Minibinder design against a Myxococcales response regulator

The target was a response regulator transcription factor from Myxococcales, possibly a single domain of the protein.

Target sequence: MQKHSLPDPLLELQSDVRTLVVGDDPLVRQGFVARLGDAASGQASAHEDIPEALEDTEANVVLWDLGPRAASPTAGTLDFAVPLVALVAHGSSAQDLLAAGALGVLRRDVSTERLLRALGTVLHGLAVIDPVLLDERNPTTAVPPARLTPEMDVEPLTARETEVLELVASGLSNKQIADELGISAHTVKFHVNAILGKLDVHSRTEAVVKAMQLGVVLV

Starting binder sequence: SRSASGIRVYVKGDFLVIELNGPDGSIAIALRLSDIDPALERIRDALRLFVSEYLGARVSVHIRRDPDGNLELLIIIRDDDDDDALIVYARVPR

Co-folded model of the target and the binder:
Amino acid sequence: MQKHSLPDPLLELQSDVRTLVVGDDPLVRQGFVARLGDAASGQASAHEDIPEALEDTEANVVLWDLGPRAASPTAGTLDFAVPLVALVAHGSSAQDLLAAGALGVLRRDVSTERLLRALGTVLHGLAVIDPVLLDERNPTTAVPPARLTPEMDVEPLTARETEVLELVASGLSNKQIADELGISAHTVKFHVNAILGKLDVHSRTEAVVKAMQLGVVLV
Amino acid sequence: SRSASGIRVYVKGDFLVIELNGPDGSIAIALRLSDIDPALERIRDALRLFVSEYLGARVSVHIRRDPDGNLELLIIIRDDDDDDALIVYARVPR
Repeated sequence: MQKHSLPDPLLELQSDVRTLVVGDDPLVRQGFVARLGDAASGQASAHEDIPEALEDTEANVVLWDLGPRAASPTAGTLDFAVPLVALVAHGSSAQDLLAAGALGVLRRDVSTERLLRALGTVLHGLAVIDPVLLDERNPTTAVPPARLTPEMDVEPLTARETEVLELVASGLSNKQIADELGISAHTVKFHVNAILGKLDVHSRTEAVVKAMQLGVVLV
Repeated sequence: SRSASGIRVYVKGDFLVIELNGPDGSIAIALRLSDIDPALERIRDALRLFVSEYLGARVSVHIRRDPDGNLELLIIIRDDDDDDALIVYARVPR
């Protein structure tokens, strides 16, 4: 018998987590069970025990402590019936674990709050990672400039209008833009209206979307 | 006025990464590029819930393929009075 909860959708992200805690060190494993409290629903000591343990519990997520040494599991070996969050040593590769099928990759020293948030998030099908486990030297949205659609006709924005549009796209209010640029909020509103006219749109949100489609605004 | 919390969107290997930086540290959502098309609506809804809960704000998420095959992601974060919005946009070529 299954029931869907109907509470506030924002609260649902953190509810109904039932975790199978996996790891070969029983003291460490029991520590994670204690930290998870009601969110823990079972334990297993080894990777190969996970399918049977999932049948024996009502776990909807696996938390697997891979131990204190860097690990590089084989591709596809983490594809279970439920999402898996891997706890790894510093120096492990999130890319390898995500390729192996993990939906979460966190360091073993993760706080209980962040761990519970990650467990809830992977239940919704998102992969969650500690970004320190990615190679950050060249994270890149380095995409060749998007090809502008030639049929979109755009009057050139002035340098000031571009500057204002970038700040609008960053989420600043007219007052915040005025403070940033050292001008009045009325002057900012004048620039925003000019931008709307040049992009042939009717709102700030439309202006940002159109500018992004044309490659005018960097985020 | 918003805090220094930020959102960064980038590609790393086969993944589109949405990194959220806040007072409790950083966390990232990673979406395998090959998995996005069959699950667009589910990803949109899950990402909206996650970002909204993390920021405590009203959030809209738009994700689509344009006719040239580029993946477009747009996250709109609105304050309570709806006069202004924070816009995060990413375009990832095929």

All structures and effects described here come from computation, and none was measured in an experiment.

The first mutant carried F50H, in the binder's first helix, and the change was predicted to be very helpful. The starting design had no reliable placement on the target. With histidine it settled into one, in which H50 both hydrogen-bonded to and packed against target T121 and H124. Histidine keeps a flat ring but adds nitrogens that can pair with polar side chains, which probably suited this spot better than phenylalanine. This mutant became the current lead.

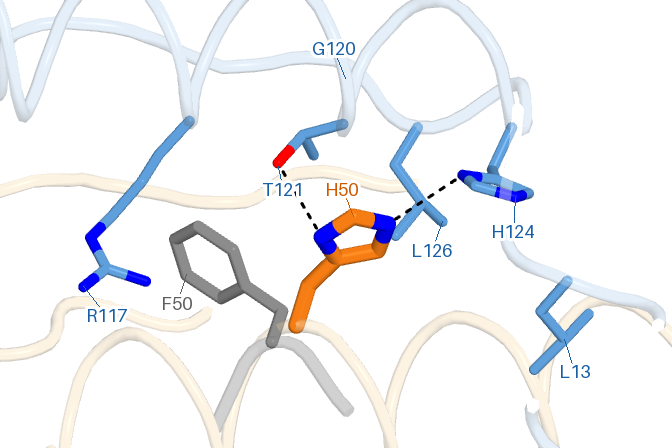
F50H, with the old side chain in gray, the new one in orange and target residues, including T121, H124 and L126, in blue. These views use one predicted model apiece and draw its polar contacts as dashes; the discussion ignores those that don't recur across predictions.

R32T, in the third strand, was predicted to be harmful. R32 had hydrogen-bonded to the backbone of target L98, whereas threonine made no lasting contact, probably because it was too short to reach. The binder also moved, bringing its A30 against target I129 and taking its L31 off target L126. The change was dropped.

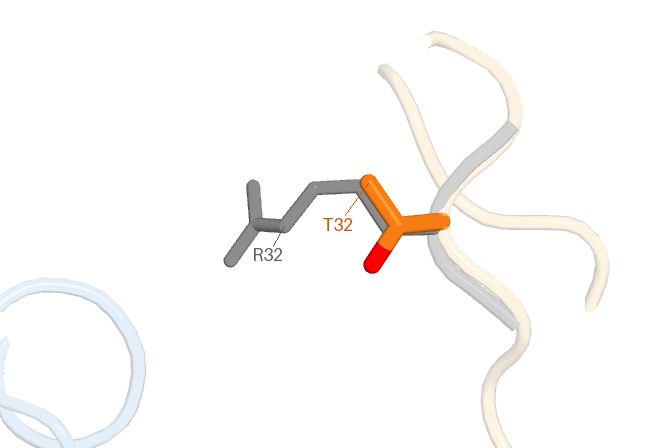
R32T, with the old binder laid onto the new pose and no target residue near enough to draw.

L49E, in the first helix, was predicted to be very harmful. L49 had packed against target L13, and with glutamate the binder could no longer be placed with confidence. A charge is likely to be costly beside an oily leucine side chain. The current lead kept L49.

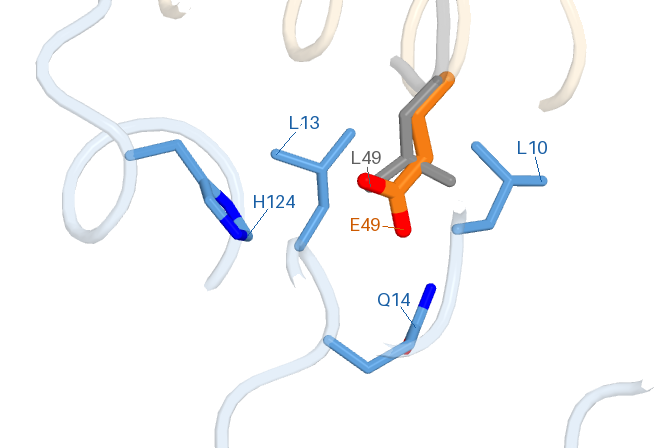
L49E, overlaid on the earlier design's pose, with target L10, L13, Q14 and H124.

In the first strand, V11M was predicted to be harmless but no improvement. V11 had formed a backbone-to-backbone hydrogen bond with target T140, while methionine instead rested on target P145. As the pose shifted, binder H50 stopped packing against target H124. The gain and losses may have offset one another, and the change was not kept.

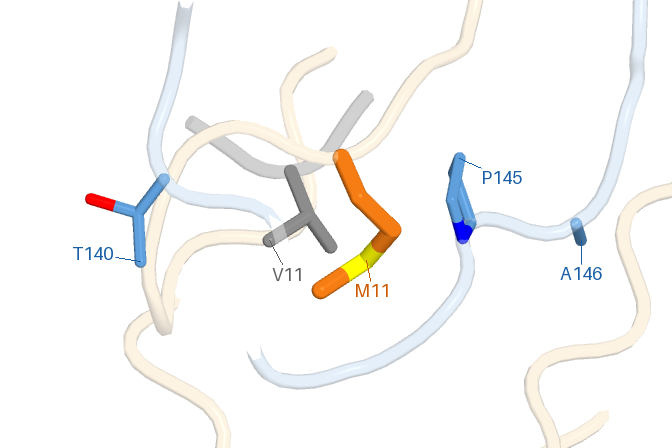
V11M, shown with target T140, P145 and A146.

Y89L, in the sixth strand, was predicted to have a neutral effect. Tyrosine had packed against target M212 and V219, and the smaller leucine reached only M212. Binder H50 again lost its packing on target H124 in a shifted pose. Either side chain seemed to offer enough nonpolar surface here, and the current lead stayed as it was.

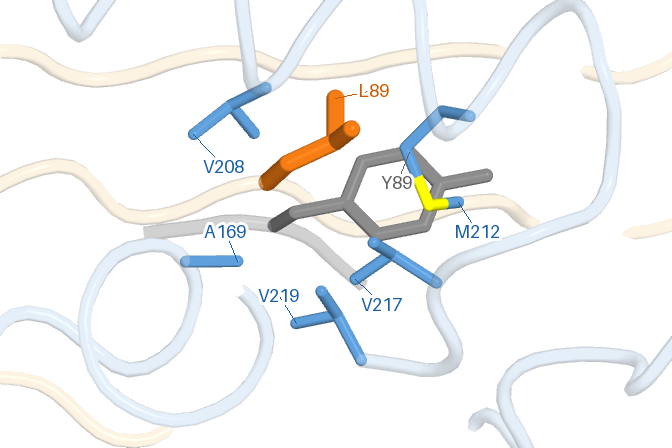
Y89L, shown with target V208, M212, V217 and V219.

The next mutant, K12Y in the first strand, was predicted to be helpful. Lysine had lain against target L134 and D135 and hydrogen-bonded to the D135 backbone, whereas tyrosine kept only the packing on L134. The binder repositioned, so that its F15 met target A127 and its L31 left target L126. A broad ring may cover a leucine better than a flexible, charged chain does, though the new pose could also account for the gain. K12Y joined F50H in the current lead.

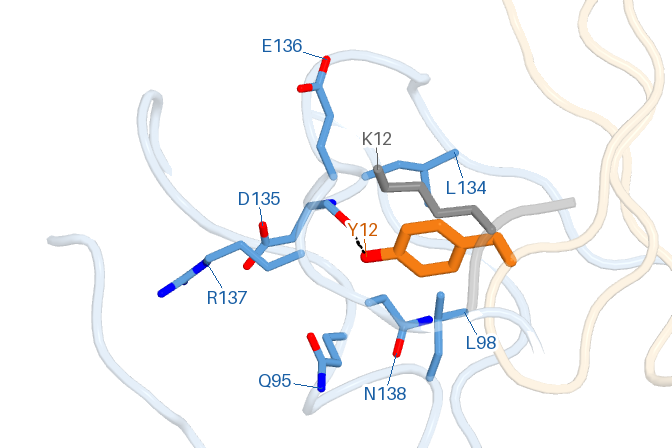
K12Y, shown with target Q95, L98, L134, D135 and R137.

Y12Q in the first strand, together with L47I and Y54K in the first helix, was predicted to be very harmful. In the current lead, Y12 packed on target L134, L47 packed on target L126, and Y54 hydrogen-bonded to target R114. The mutant had no dependable pose. Glutamine removed a ring, isoleucine reshaped a nonpolar contact, and lysine could have put a positive charge near an arginine. Any of these might have been responsible, and none was kept.

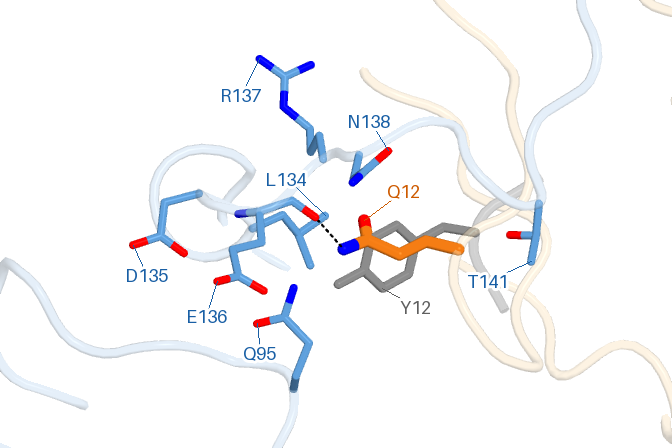
Y12Q, shown with target Q95, L134, D135 and R137.

For R64N, in the fourth strand, the predicted effect was negligible. Neither arginine nor asparagine held a steady contact with the target, which may be why the loss of length and charge mattered little even though the pose moved. The current lead retained R64.

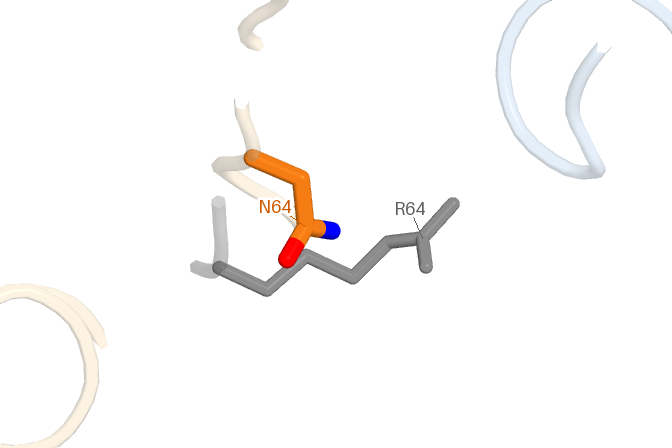
R64N, with no target residue close enough to be drawn.

Y10F, in the first strand, was predicted to be harmless, with no real gain. Tyrosine had packed against target L134 and P145, and after a shift in pose phenylalanine packed against L134 and P139. The ring thus appeared able to do its job without the hydroxyl. The change was not carried forward.

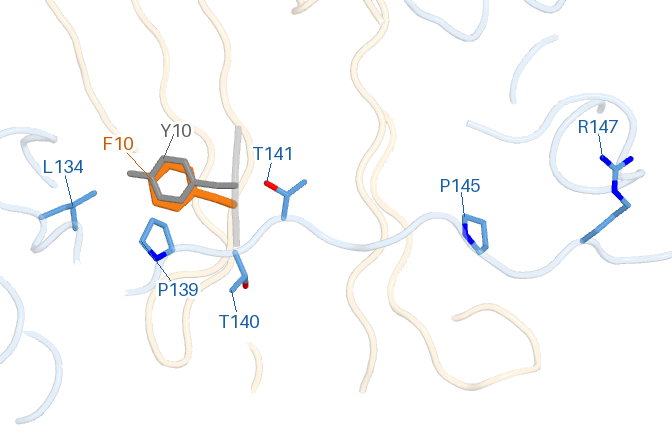
Y10F, shown with target L134, P139 and P145.

Another mutant combined L16Y in the second strand with L86E and R91D in the sixth, and the set was predicted to make little difference. None of these positions touched the target consistently before or after, which probably let them tolerate such different side chains. The pose shifted and binder L31 returned to target L126, but the current lead was not replaced.

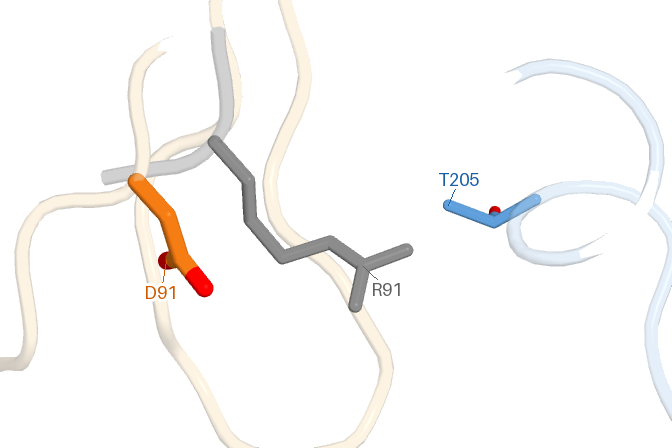
R91D, shown with target T205.

The combination of L16D in the second strand, I27M in the third and R91A in the sixth was predicted to be very harmful. I27 had packed on target V128, while L16 and R91 had no lasting target contacts, and the mutant lost any well-defined placement. Methionine may have fitted V128 poorly, or aspartate, a weak strand former, may have unsettled the binder's own sheet. No change was tested alone, so the cause remained open, and all were discarded.

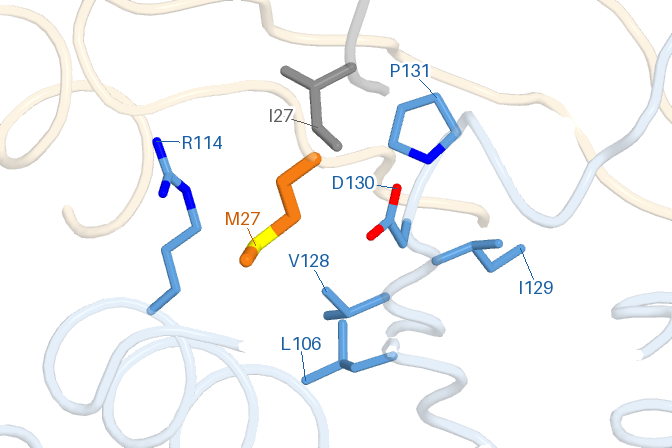
I27M, shown with target L106, R114, V128 and I129.

V11Q in the first strand, A30G in the third and Y89L in the sixth were together predicted to be helpful. V11 had only grazed target P145, and glutamine similarly brushed target R137, N138 and T140. G30 preserved the backbone hydrogen bonding that A30 had made with target A127, an interaction that needs no side chain. In the shifted pose, L89 packed on target M212 and V219, whereas Y89 had been resting on V209. Y89L alone had been neutral in an earlier lead, and the benefit could not be assigned to any one change. All three entered the current lead.

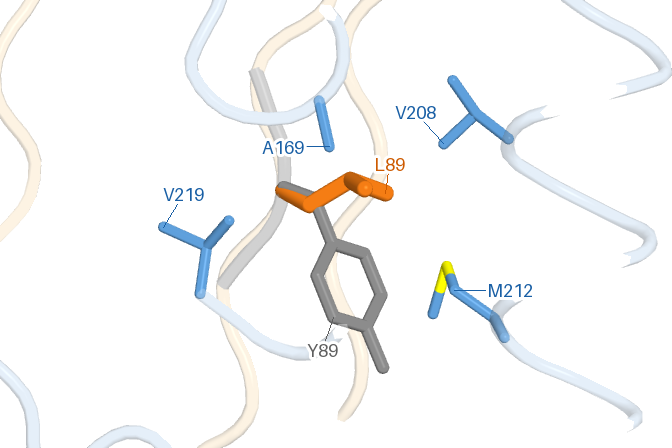
Y89L, with the old binder laid onto the new pose, shown with target V208, M212 and V219.

S26P, in the third strand, was predicted to be helpful. Proline kept the hydrogen bond from this position's backbone to target R114 but lost serine's packing on target P131. As the binder moved, its I27 came against target R114 and its Y54 hydrogen-bonded to target T121, while its Y10 left target L134 and its E19 left target P131. Proline restricts the backbone and may have held the start of the strand in a favorable shape. The mutant became the current lead.

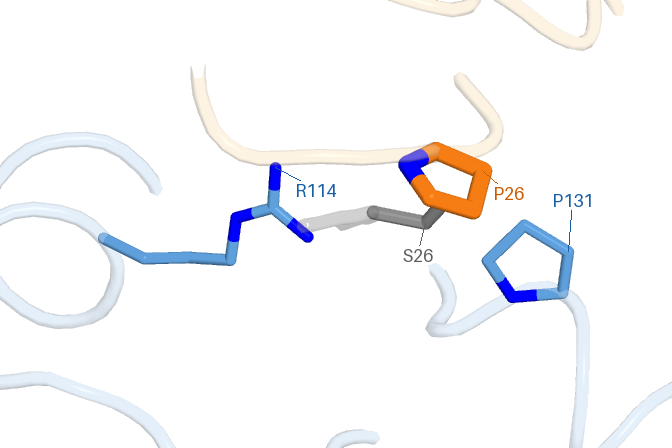
S26P, shown with target R114 and P131.

The loop change D79E was predicted to be neither helpful nor harmful. It lengthened an acidic side chain that made no steady contact with the target in either form. Although the pose shifted, the position appeared to matter little, and D79 stayed.

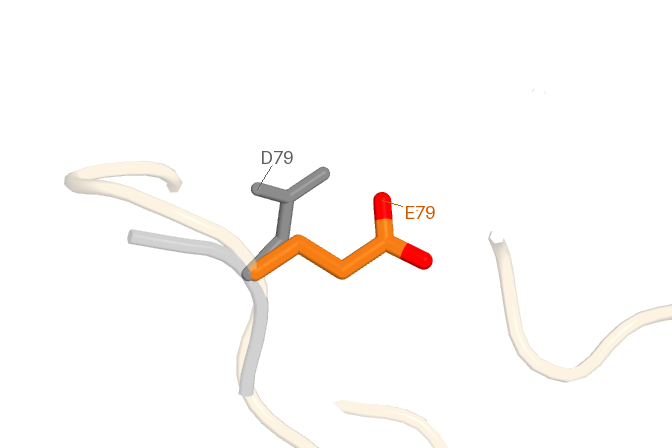
D79E, with the old binder laid onto the new pose and no target residue within drawing distance.

H62M in the fourth strand, D80A in a loop and I87R in the sixth strand were jointly predicted to be harmless, without improving the design. Position 62 moved from target G215 to Q213 and L214, position 87 moved from target L157 to M152 and V154, and position 80 remained out of steady contact. In the new pose, binder E19 also packed on target P131 and binder L49 on target L13. The long methionine and arginine side chains seemed to trade existing contacts for comparable ones, and the current lead was unchanged.

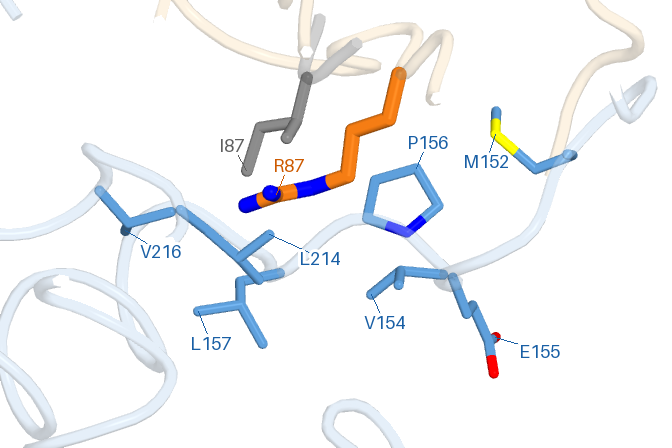
I87R, shown with target M152, V154, P156 and L157.

V92N, in the sixth strand, was predicted to be harmful. Neither residue had a lasting target contact, so direct interactions did not explain the result. Asparagine favors strands less than valine and may have acted through the binder's fold. The pose shifted, with binder I43 leaving target L126 and binder E19 meeting target P131. The change was rejected.

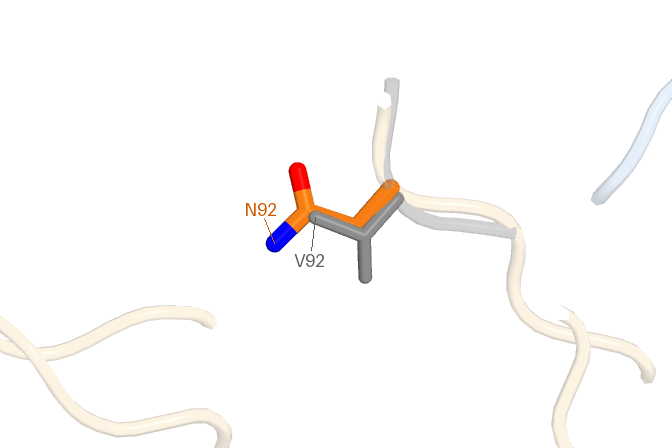
V92N, with the old binder laid onto the new pose and no target residue near enough to show.

The best design overall was the S26P mutant, which carried V11Q, K12Y, S26P, A30G, F50H and Y89L. It had a confidently modelled interface and was predicted to be far better than the starting design.

Final binder sequence: SRSASGIRVYQYGDFLVIELNGPDGPIAIGLRLSDIDPALERIRDALRLHVSEYLGARVSVHIRRDPDGNLELLIIIRDDDDDDALIVLARVPR

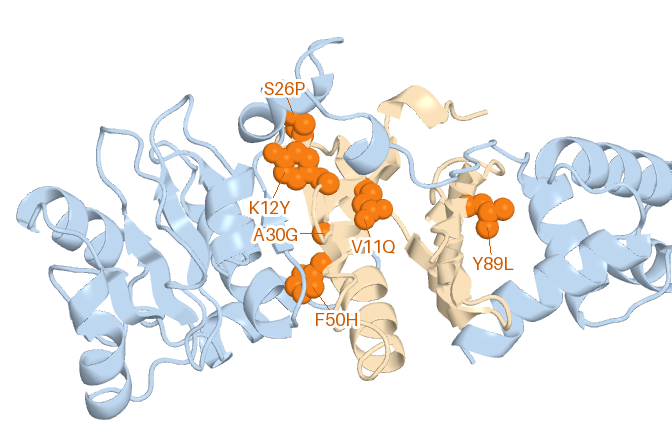
The final complex, with the target in pale blue, the binder in pale orange and side chains that differ from the start as orange spheres.

The predictions favored a binder that paired a strand with the target's own and surrounded it with nonpolar packing. Binder A28 and G30 made backbone hydrogen bonds with target I129 and A127, binder I27 lay on target V128 and R114, and binder I29, I43, A46 and L47 gathered around target L126. The clearest side-chain preference was for histidine over phenylalanine at binder position 50, where a polar ring could both pack and hydrogen-bond with target T121 and H124. Binder Y54 added a hydrogen bond to T121.

The models also favored an aromatic residue at binder position 12, facing target Q95, L98, L134 and R137, and proline at position 26, beside target R114. Binder E19 and D24 formed salt bridges with target R137 and R117, although neither position was varied. At the target's L214 patch, binder L74 and L89 supplied nonpolar packing, and position 89 had accepted either tyrosine or leucine.

The single changes the predictions disfavored were glutamate at binder position 49, beside target L13, threonine in place of binder R32, and asparagine in place of binder V92. The combinations Y12Q/L47I/Y54K and L16D/I27M/R91A were strongly disfavored as sets. Positions without target contacts often tolerated change, but could not be assumed to do so.